Tuning an antibody against a metal-sulfur cluster assembly factor

The target was a metal-sulfur cluster assembly factor from Bacteroidota, possibly a single domain of it: MEIAFNDPRYSDKAIVLTALHNVMDPELFVNIIDLGLVFNIEFKGERTIVITMTFSTRACPLSDSIKMGVRNVLSMAFPEYEVDIIVVWEPEWNFTMLTPEGRKLLGLDR

The starting antibody Fv, with its heavy and light chains each numbered sequentially, was: VH: QVQLVQSGAEMKKPGASVKVSCKASGYTSPINVIHWVRQAPGQGLEWMGWINLKSGITNYAQKFQDWVTMTRDTSINTAYMELRLRSDDTAVYYCARLGILEGQLVLEDWGQGTLVTVSS VL: DIQMTQSPSFLSASVGDRVTITCRASQGISKRLAWYQQKPGKAPKLLIYAASSLERGVPSRFGGSGSGTEFTLTISSLQPEDFATYYCQQVYSYPGTFGPGTKVEIK

Predicted starting complex, target first:
């Protein structure tokens, strides 16, 4: 995911992106940014951060822990904000969504 | 080139526990996740859960949540599955390595299986 | 849980025959389906992933197709070494459920 340099919330979105590197997918043990699971970061209204994301597999019992991780890291960075998480399944997660670091961490850069 | 070698067959009574080992060798992939799947005699395949060998994080199928414990020893790249046995737990227990192929999580390499026989 | 069914449960065919095995999911699973071959006394072996992609080392006589709820495994010219039970598995949603299997015997 990239943030446009002329985005009026560039600095805030960069902080969100950095914080989300601390949220791990528990099966693959790779952070959700390097897995390419986060599709969009949006600041809405006065005090809402909206995270649009997906998962590698549906109905994982541990997906709630990933969502809680997102809320926790963002509540620390933006304590007066509410966090909305929108889970989408289109596009389906695939290898093109991995960052270069994510590909390296999964051994898929070869 | 990945080989998963499991411990030998076990014969147990109901109420005992069994601990099956699964040692990975020839392993060059940083994806180090082992799934456990069992197969009762003449039956199909039943997913039990997985463990990430790097982190120790587990995820169990609901049916096994109170009965199975999965652990690992990173120094010897070995996964363990421990099950508190009931009379209907006779099965071959397989470990399988998670692979990622075309963005899909599949069971790419399998151990040879461990027969656990539960008899009264 | 997503239920997987297979048909037929059992088939018998001659060497050289074209064999088709069907797997059906209780809901749409896109192309998130794997096929496994299990020979008697052996562990399952991955044959096909993503509904139609052959795993390395799998003979070209094996093919897979389908999307959504209906999938097929085809053996274009059955060989004696293809005597086995074939399982599909959906990898769309937890838990990744297996079909009940199709046993193939050579006449």
């Amino acid at each position: 995911m990239e943030i446009a340099f002329n985005d009026p919330r560039y600095s805030d979105k960069a902080i969100v992106l950095t914080a989300l590197h601390n949220v791990m997918d528990p099966e693959l043990f790779v952070n959700i940014i390097d897995l390419g699971l986060v599709f969009n970061i949006e600041f809405k209204g006065e005090r809402t951060i909206v995270i649009t994301m997906t998962f590698s597999t549906r109905a994982c019992p541990l997906s709630d822990s990933i969502k809680m991780g997102v809320r926790n890291v963002l509540s620390m960075a933006f304590p007066e904000y509410e966090v909305d998480i929108i889970v989408v399944w289109e596009p389906e997660w695939n290898f093109t969504m991995l960052t270069p670091e994510g590909r390296k961490l999964l051994g898929l850069d070869r | 080139q990945v080989q998963l070698v499991q411990s030998g067959a076990e014969m147990k009574k109901p109420g005992a526990s069994v601990k099956v080992s699964c040692k990975a060798s020839g392993y060059t992939s940083p994806i180090n996740v082992i799934h456990w799947v069992r197969q009762a005699p003449g039956q199909g395949l039943e997913w039990m859960g997985w463990i990430n060998l790097k982190s120790g994080i587990t995820n169990y199928a609901q049916k096994f949540q109170d009965w199975v414990t999965m652990t690992r020893d990173t120094s010897i790249n070995t996964a363990y599955m421990e099950l508190r046995l009931r009379s209907d737990d006779t099965a071959v227990y397989y470990c399988a390595r998670l692979g990622i192929l075309e963005g899909q999580l599949v069971l790419e390499d399998w151990g040879q299986g461990t027969l656990v026989t539960v008899s009264s | 849980d997503i239920q997987m069914t297979q048909s037929p449960s059992f088939l018998s065919a001659s060497v050289g025959d074209r064999v088709t095995i069907t797997c059906r999911a209780s809901q749409g699973i896109s192309k998130r389906l794997a096929w496994y071959q299990q020979k008697p006394g052996k562990a399952p072996k991955l044959l096909i992933y993503a509904a139609s992609s052959l795993e390395r080392g799998v003979p070209s006589r094996f093919g897979g197709s389908g999307s959504g709820t209906e999938f097929t495994l085809t053996i274009s010219s059955l060989q004696p070494e293809d005597f086995a039970t074939y399982y599909c598995q959906q990898v769309y949603s937890y838990p990744g459920t297996f079909g009940p299997g199709t046993k193939v015997e050579i006449k």

All the structures were predicted, and the effect of each mutation came from comparing computed interfaces rather than from any measurement.

The first mutant was light Y94I, in CDR-L3. The tyrosine hydrogen-bonded to target E27, lay against target T57, C60 and P61, and made a main-chain hydrogen bond with target R58. With isoleucine there, computed binding went down sharply, and the starting design remained the template, the best design so far and the basis for the next mutant. No reliable pose emerged, so there were no new contacts to inspect. Isoleucine has neither the broad ring nor the hydroxyl, and this site probably needed a residue that could cover one loop while reaching a carboxylate on another.

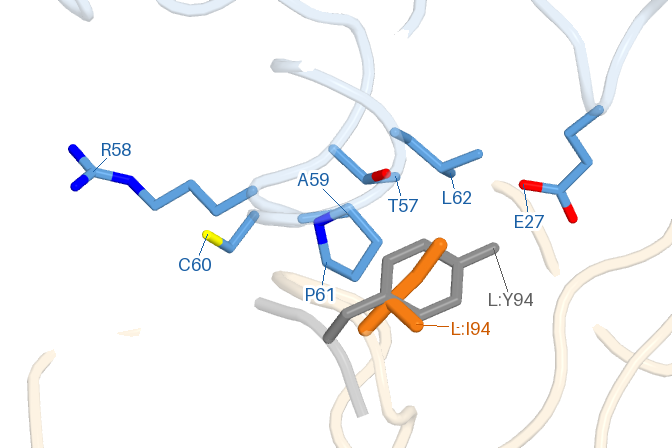
Light Y94I is shown with target E27 and T57 through L62, with the old side chain gray, the new one orange and the target's residues blue. Only one of the repeated predictions is pictured each time, with dashes for its possible hydrogen bonds; the text counts only contacts that most of the models share.

Next came light R32S, in CDR-L1. The arginine formed a salt bridge with target E92 and a hydrogen bond to the backbone of target W93. This mutant ranked far lower and was dropped. The model could not place it on the target with confidence. Serine is short and uncharged, so it presumably could neither pair with the glutamate as arginine had nor reach the backbone beside it.

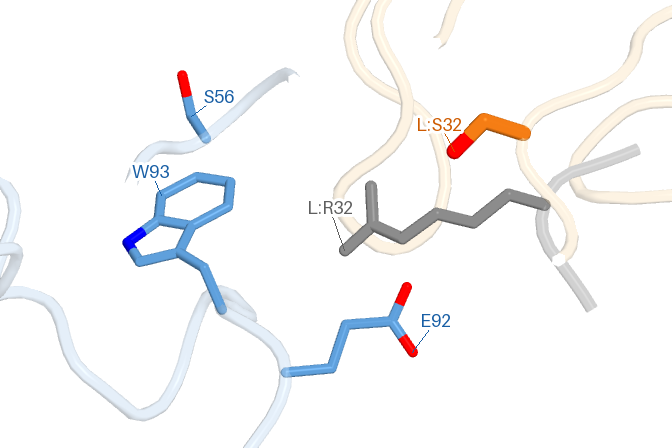
Light R32S is shown with target S56, E92 and W93.

In CDR-H3, heavy L98M changed a leucine that rested against target E27. The calculation strongly disfavored it, and the template stayed as it was. The pose was too uncertain to read. Methionine is often a mild replacement for leucine, but it is longer, unbranched and more flexible, and the space beside this glutamate may have required the more compact shape.

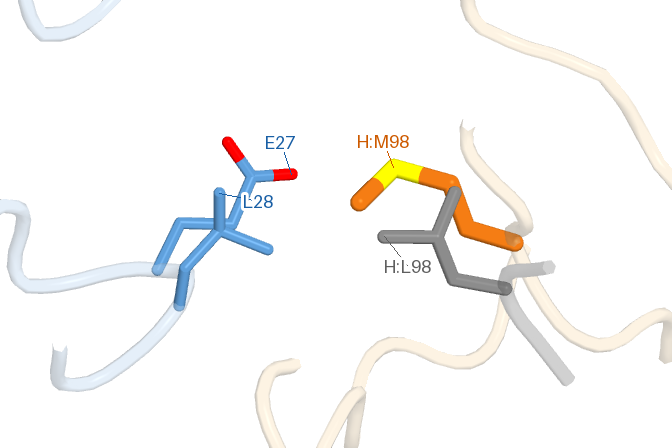
Heavy L98M is shown with target E27 and L28.

Light S93D took us back to CDR-L3, where the serine sat against target R58 and hydrogen-bonded to its backbone. The mutation was predicted to destabilize the complex and was not kept. Again there was no trustworthy pose, so the contacts could not tell us why. An aspartate near an arginine suggests a salt bridge, but the serine's hydrogen bond had gone to the main chain. If its partner was the carbonyl oxygen, a carboxylate would have had no hydrogen to offer.

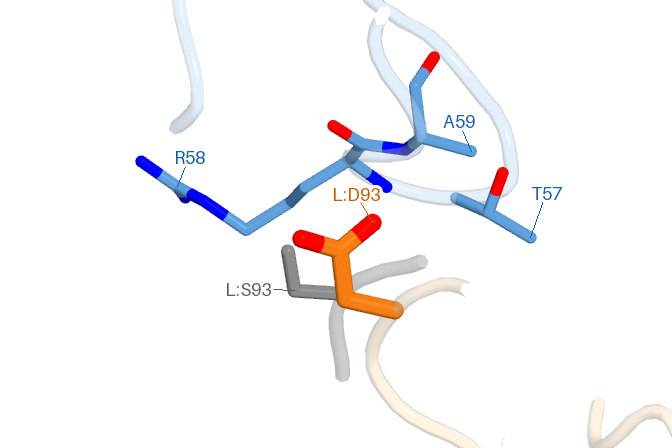
Light S93D is shown with target T57, R58 and A59.

Heavy L105Y concerned a CDR-H3 leucine that only grazed target E27, L28, S56 and T57. Computed binding fell steeply, and the leucine stayed. With no dependable structure for the mutant, any reason was a guess. The tyrosine's hydroxyl may have been forced into a spot with no room or no partner for it, or the loop as it then stood may have been unable to seat the ring.

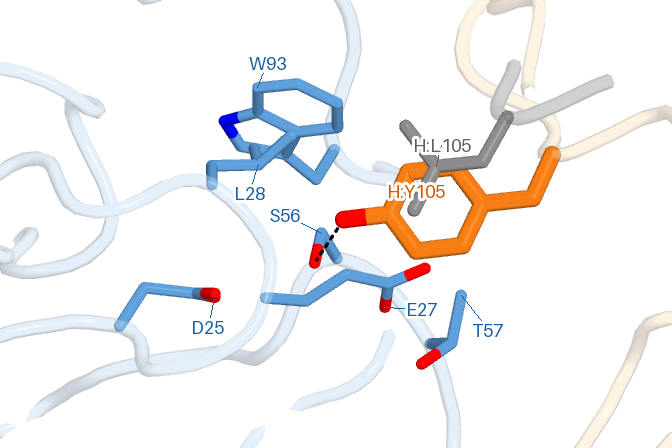
Heavy L105Y is shown with target D25, E27, L28, S56, T57 and W93.

Nearby in the same loop was heavy G103S. The glycine made only glancing contact with target W93, N94 and F95. This mutant ranked higher and became the template. The serine settled against target N94 and F95 and hydrogen-bonded to the backbone of F95. The likely lesson was that glycine had left a usable surface uncovered, and even a small side chain could begin to engage it.

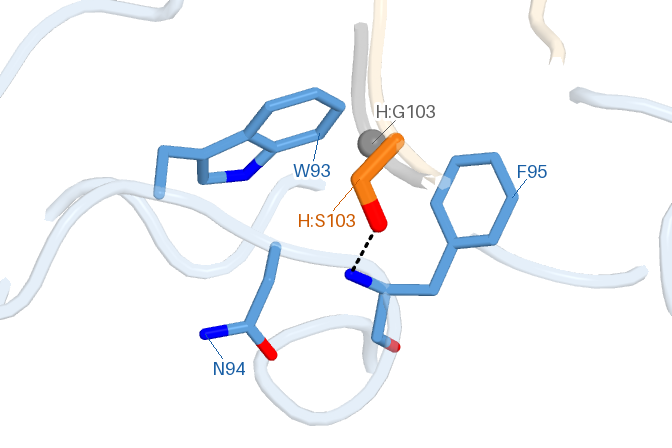
Heavy G103S is shown with target W93, N94 and F95.

Heavy L98M was then tried on the template carrying heavy S103, again replacing the leucine that lay against target E27. It ranked far lower here too and was discarded. As before, the model found no convincing pose. The same result in both backgrounds strengthened the inference that the shape of the side chain mattered at this position, and that being hydrophobic was not enough.

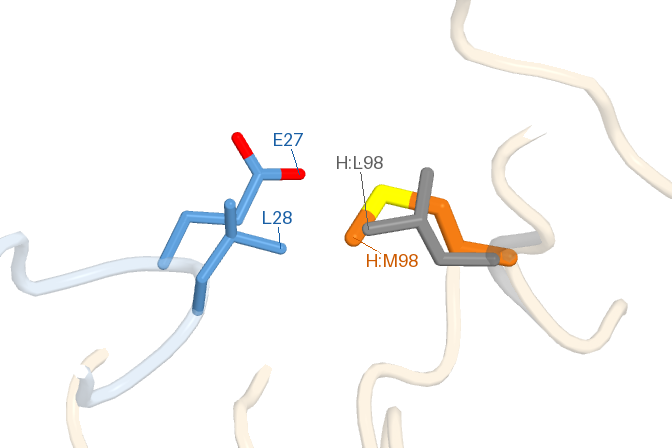
Heavy L98M, laid onto the earlier design's pose, is shown with target E27 and L28.

Light G96R changed a CDR-L3 glycine that had no consistent contact with the target. Computed binding went up, and the arginine was carried forward. It only brushed target T57, while light Y94 came to rest against target E27 and drew away from A59 and P61. So light a touch did not fully explain the gain. The long side chain may have filled empty space or helped to position the neighboring tyrosine.

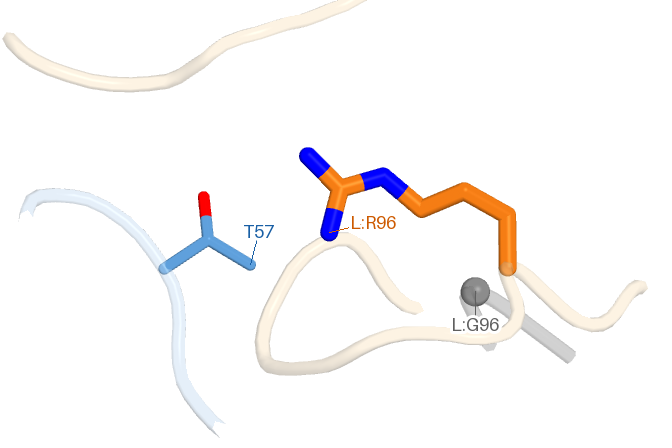
Light G96R is shown with target T57.

The next mutant combined heavy P30R/light E55Q. The proline, in CDR-H1, lay against target L105, L106 and G107, at the end of a helix; the glutamate, in CDR-L2, had no lasting contact with the target. The pair was disfavored by the calculation, and neither mutation was retained. The arginine hydrogen-bonded to the backbone of target G107 but gave up the proline's packing, and the glutamine stayed clear of the target. The lost nonpolar contact was a plausible cause, although this mutant alone could not separate the two changes.

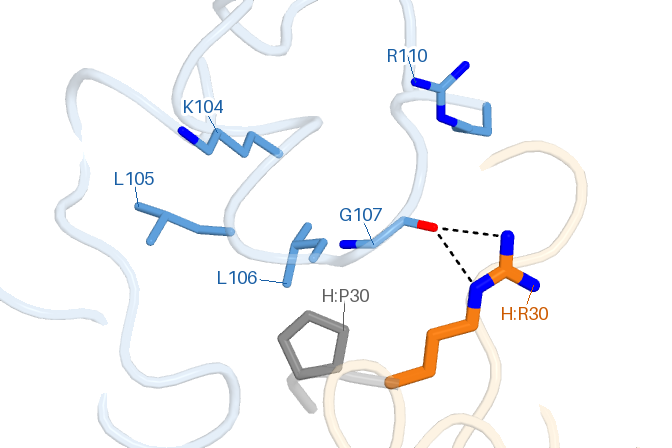
Heavy P30R is shown with target K104, L105, L106, G107 and R110.

Heavy S103L revisited the serine that touched target N94 and F95 and bonded to the F95 backbone. Leucine was predicted to stabilize the complex, and this mutant took over as the template. The hydrogen bond was gone, but the side chain now spread across target W93, N94, F95 and L98. Elsewhere, light Y94 picked up target A59 and L62, heavy K54 left target F29, heavy N59 left target P61, and light R32 lost its bond to the target W93 backbone. Covering this largely hydrophobic patch was apparently worth more than the polar contacts given up.

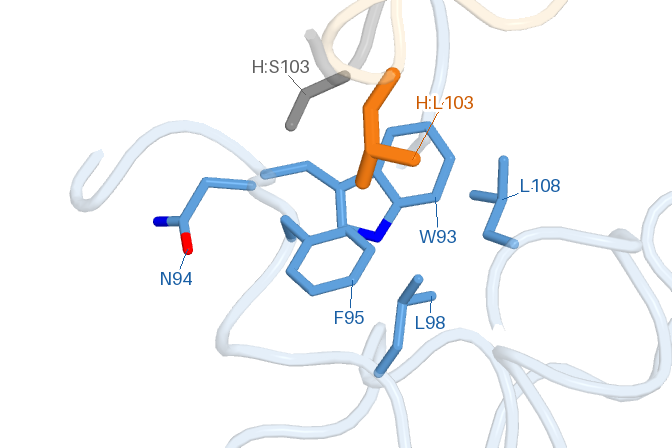
Heavy S103L is shown with target W93, N94, F95, L98 and L108.

Heavy P30R was then tested alone, removing the proline from its place against target L105, L106 and G107. Computed binding went down, so the template kept its proline. This time the arginine lay against target K104 and L105, bringing its positive charge close to the lysine's. Repulsion may have contributed, but what both arginine mutants shared was the loss of the proline's fit, which suggested that this spot suited a compact, nonpolar residue. The arginine was enough to cause a drop here, while the effect of light E55Q remained unknown.

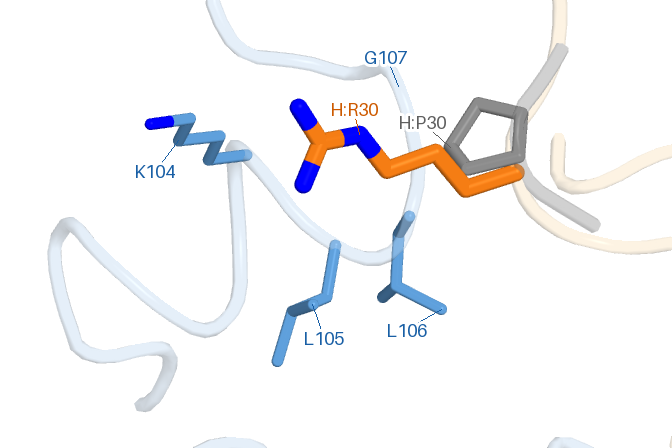
Heavy P30R is shown with target K104, L105, L106 and G107.

Heavy L103V shortened the leucine that covered target W93, N94, F95 and L98. The mutant ranked lower and was set aside. Valine kept no steady hold on the target at all, and although some neighboring contacts returned, light Y94 lost its packing against target E27, A59 and L62. Valine is hydrophobic too, but it is a carbon shorter and branches right next to the backbone, so it probably could not reach the patch.

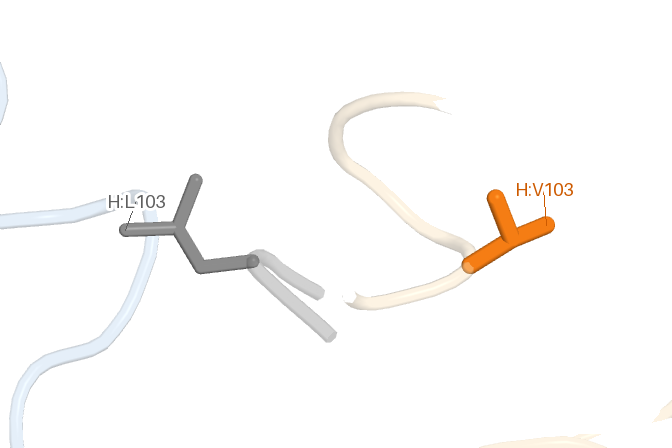
Heavy L103V is shown with the old binder laid onto the new pose, and no target residue is close enough to be drawn.

Light Y92W exchanged one aromatic residue for another in CDR-L3. The tyrosine lay along target R58 and hydrogen-bonded to it through both main chain and side chain. Computed binding was essentially unchanged, and the template kept the tyrosine. Tryptophan preserved the packing and the main-chain bond but lost the other hydrogen bond, and some contacts shifted elsewhere. The hydroxyl therefore seemed dispensable, provided a large ring still lay against the arginine.

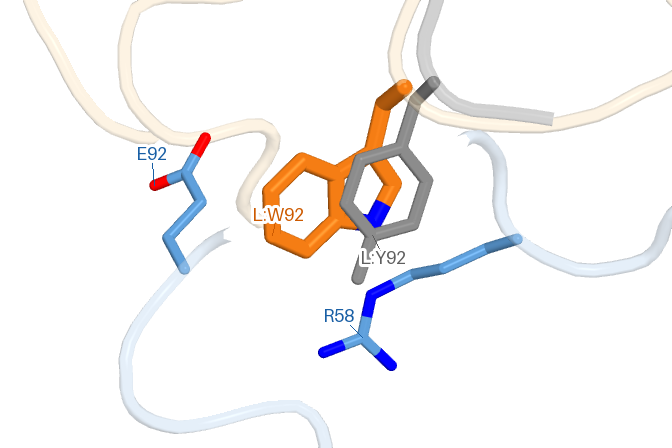
Light Y92W is shown with target R58 and E92.

Heavy I100L/L105F changed two CDR-H3 residues together. The isoleucine rested on target L106, and the leucine just skimmed target E27, L28 and T57. The calculation favored this mutant, and both mutations entered the template. Heavy L100 kept the contact with target L106, while heavy F105 pressed against target E27, L28, S56 and W93. Light R32 also regained its bond to the target W93 backbone, and light Y94 traded packing on target E27, A59 and L62 for C60. The ring appeared to fill a loosely occupied hollow, but neither mutation was tested alone, so the credit belonged to the pair. Tyrosine had ranked far lower at heavy 105, perhaps because of its hydroxyl, though the surrounding loop had also changed since then.

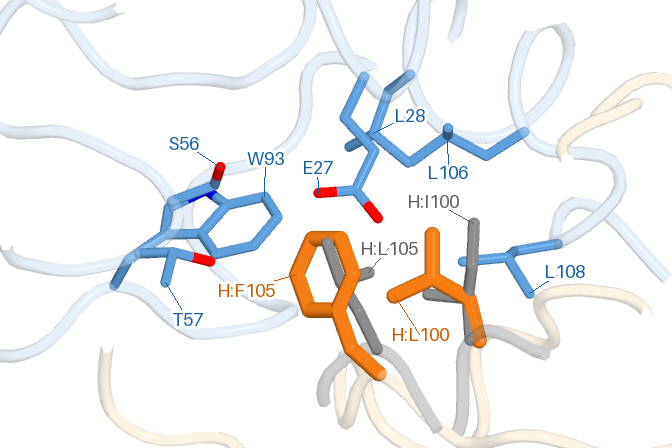
Heavy I100L/L105F is shown with target E27, L28, S56, T57, W93, L106 and L108.

Heavy L103G restored the original glycine in place of the leucine lying across target W93, N94, F95 and L98. It was predicted to destabilize the complex severely, and the leucine was retained. Glycine hardly reached target W93 and F95. Light R32 found a hydrogen bond to the target S56 backbone, but heavy I31 lost target L28 and heavy L100 lost target L106. The leucine thus seemed both to cover its own patch and to help seat the heavy-chain loops around it.

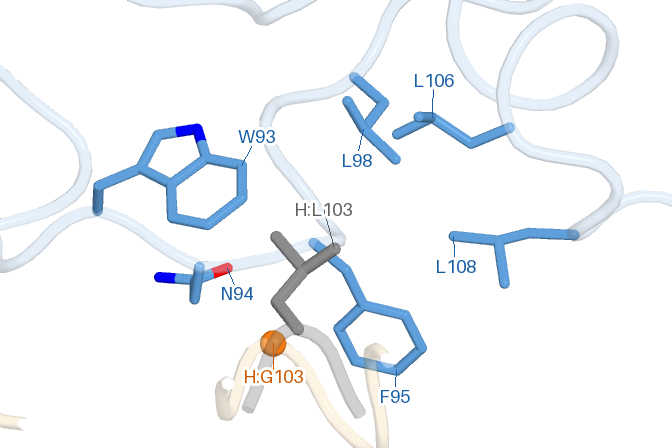
Heavy L103G is shown with target W93, N94, F95, L98, L106 and L108.

The best design overall carried heavy I100L/G103L/L105F and light G96R. It ranked far higher than the starting antibody, and its interface was predicted with confidence.

Its sequence was: VH: QVQLVQSGAEMKKPGASVKVSCKASGYTSPINVIHWVRQAPGQGLEWMGWINLKSGITNYAQKFQDWVTMTRDTSINTAYMELRLRSDDTAVYYCARLGLLELQFVLEDWGQGTLVTVSS VL: DIQMTQSPSFLSASVGDRVTITCRASQGISKRLAWYQQKPGKAPKLLIYAASSLERGVPSRFGGSGSGTEFTLTISSLQPEDFATYYCQQVYSYPRTFGPGTKVEIK

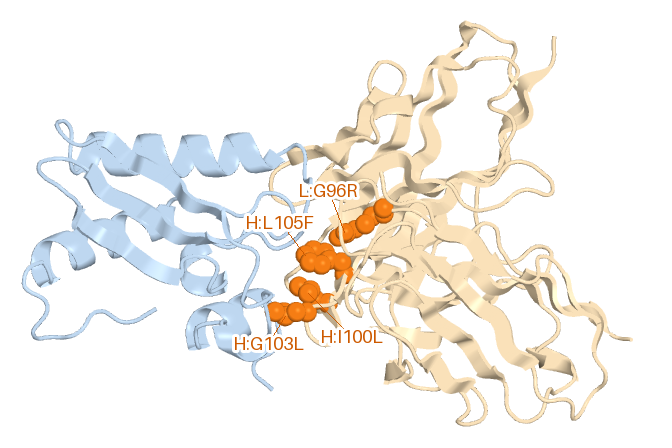
The whole final complex is shown with the target pale blue, the binder pale orange and the side chains that differ from the start as orange spheres.

So what did this target want from a binder? The predictions favored a close fit around target E27, with hydrogen bonds from heavy H35 and light Y94, a bond to its backbone from heavy N52, and packing from heavy V33, W50, L98 and F105. Around target R58, they favored main-chain hydrogen bonds from CDR-L3, with tyrosine at light 94, serine at light 93 and either tyrosine or tryptophan at light 92. Arginine was preferred at light 32, opposite target E92, and at light 96, where it hydrogen-bonded to target T57 in the final model.

On the hydrophobic surfaces, the calculation favored a side chain with leucine's reach at heavy 103 to cover target W93, N94, F95 and L98, proline at heavy 30 against the target's helix end, and phenylalanine at heavy 105 together with leucine at heavy 100. It disfavored short residues at heavy 103, charged replacements at heavy 30 and light 93, and the loss of the light Y94 or light R32 side chain. It also disfavored methionine at heavy 98 and, in the starting loop, tyrosine at heavy 105. The predicted gains came from keeping the polar anchors in place and filling out the positions that had scarcely reached the target.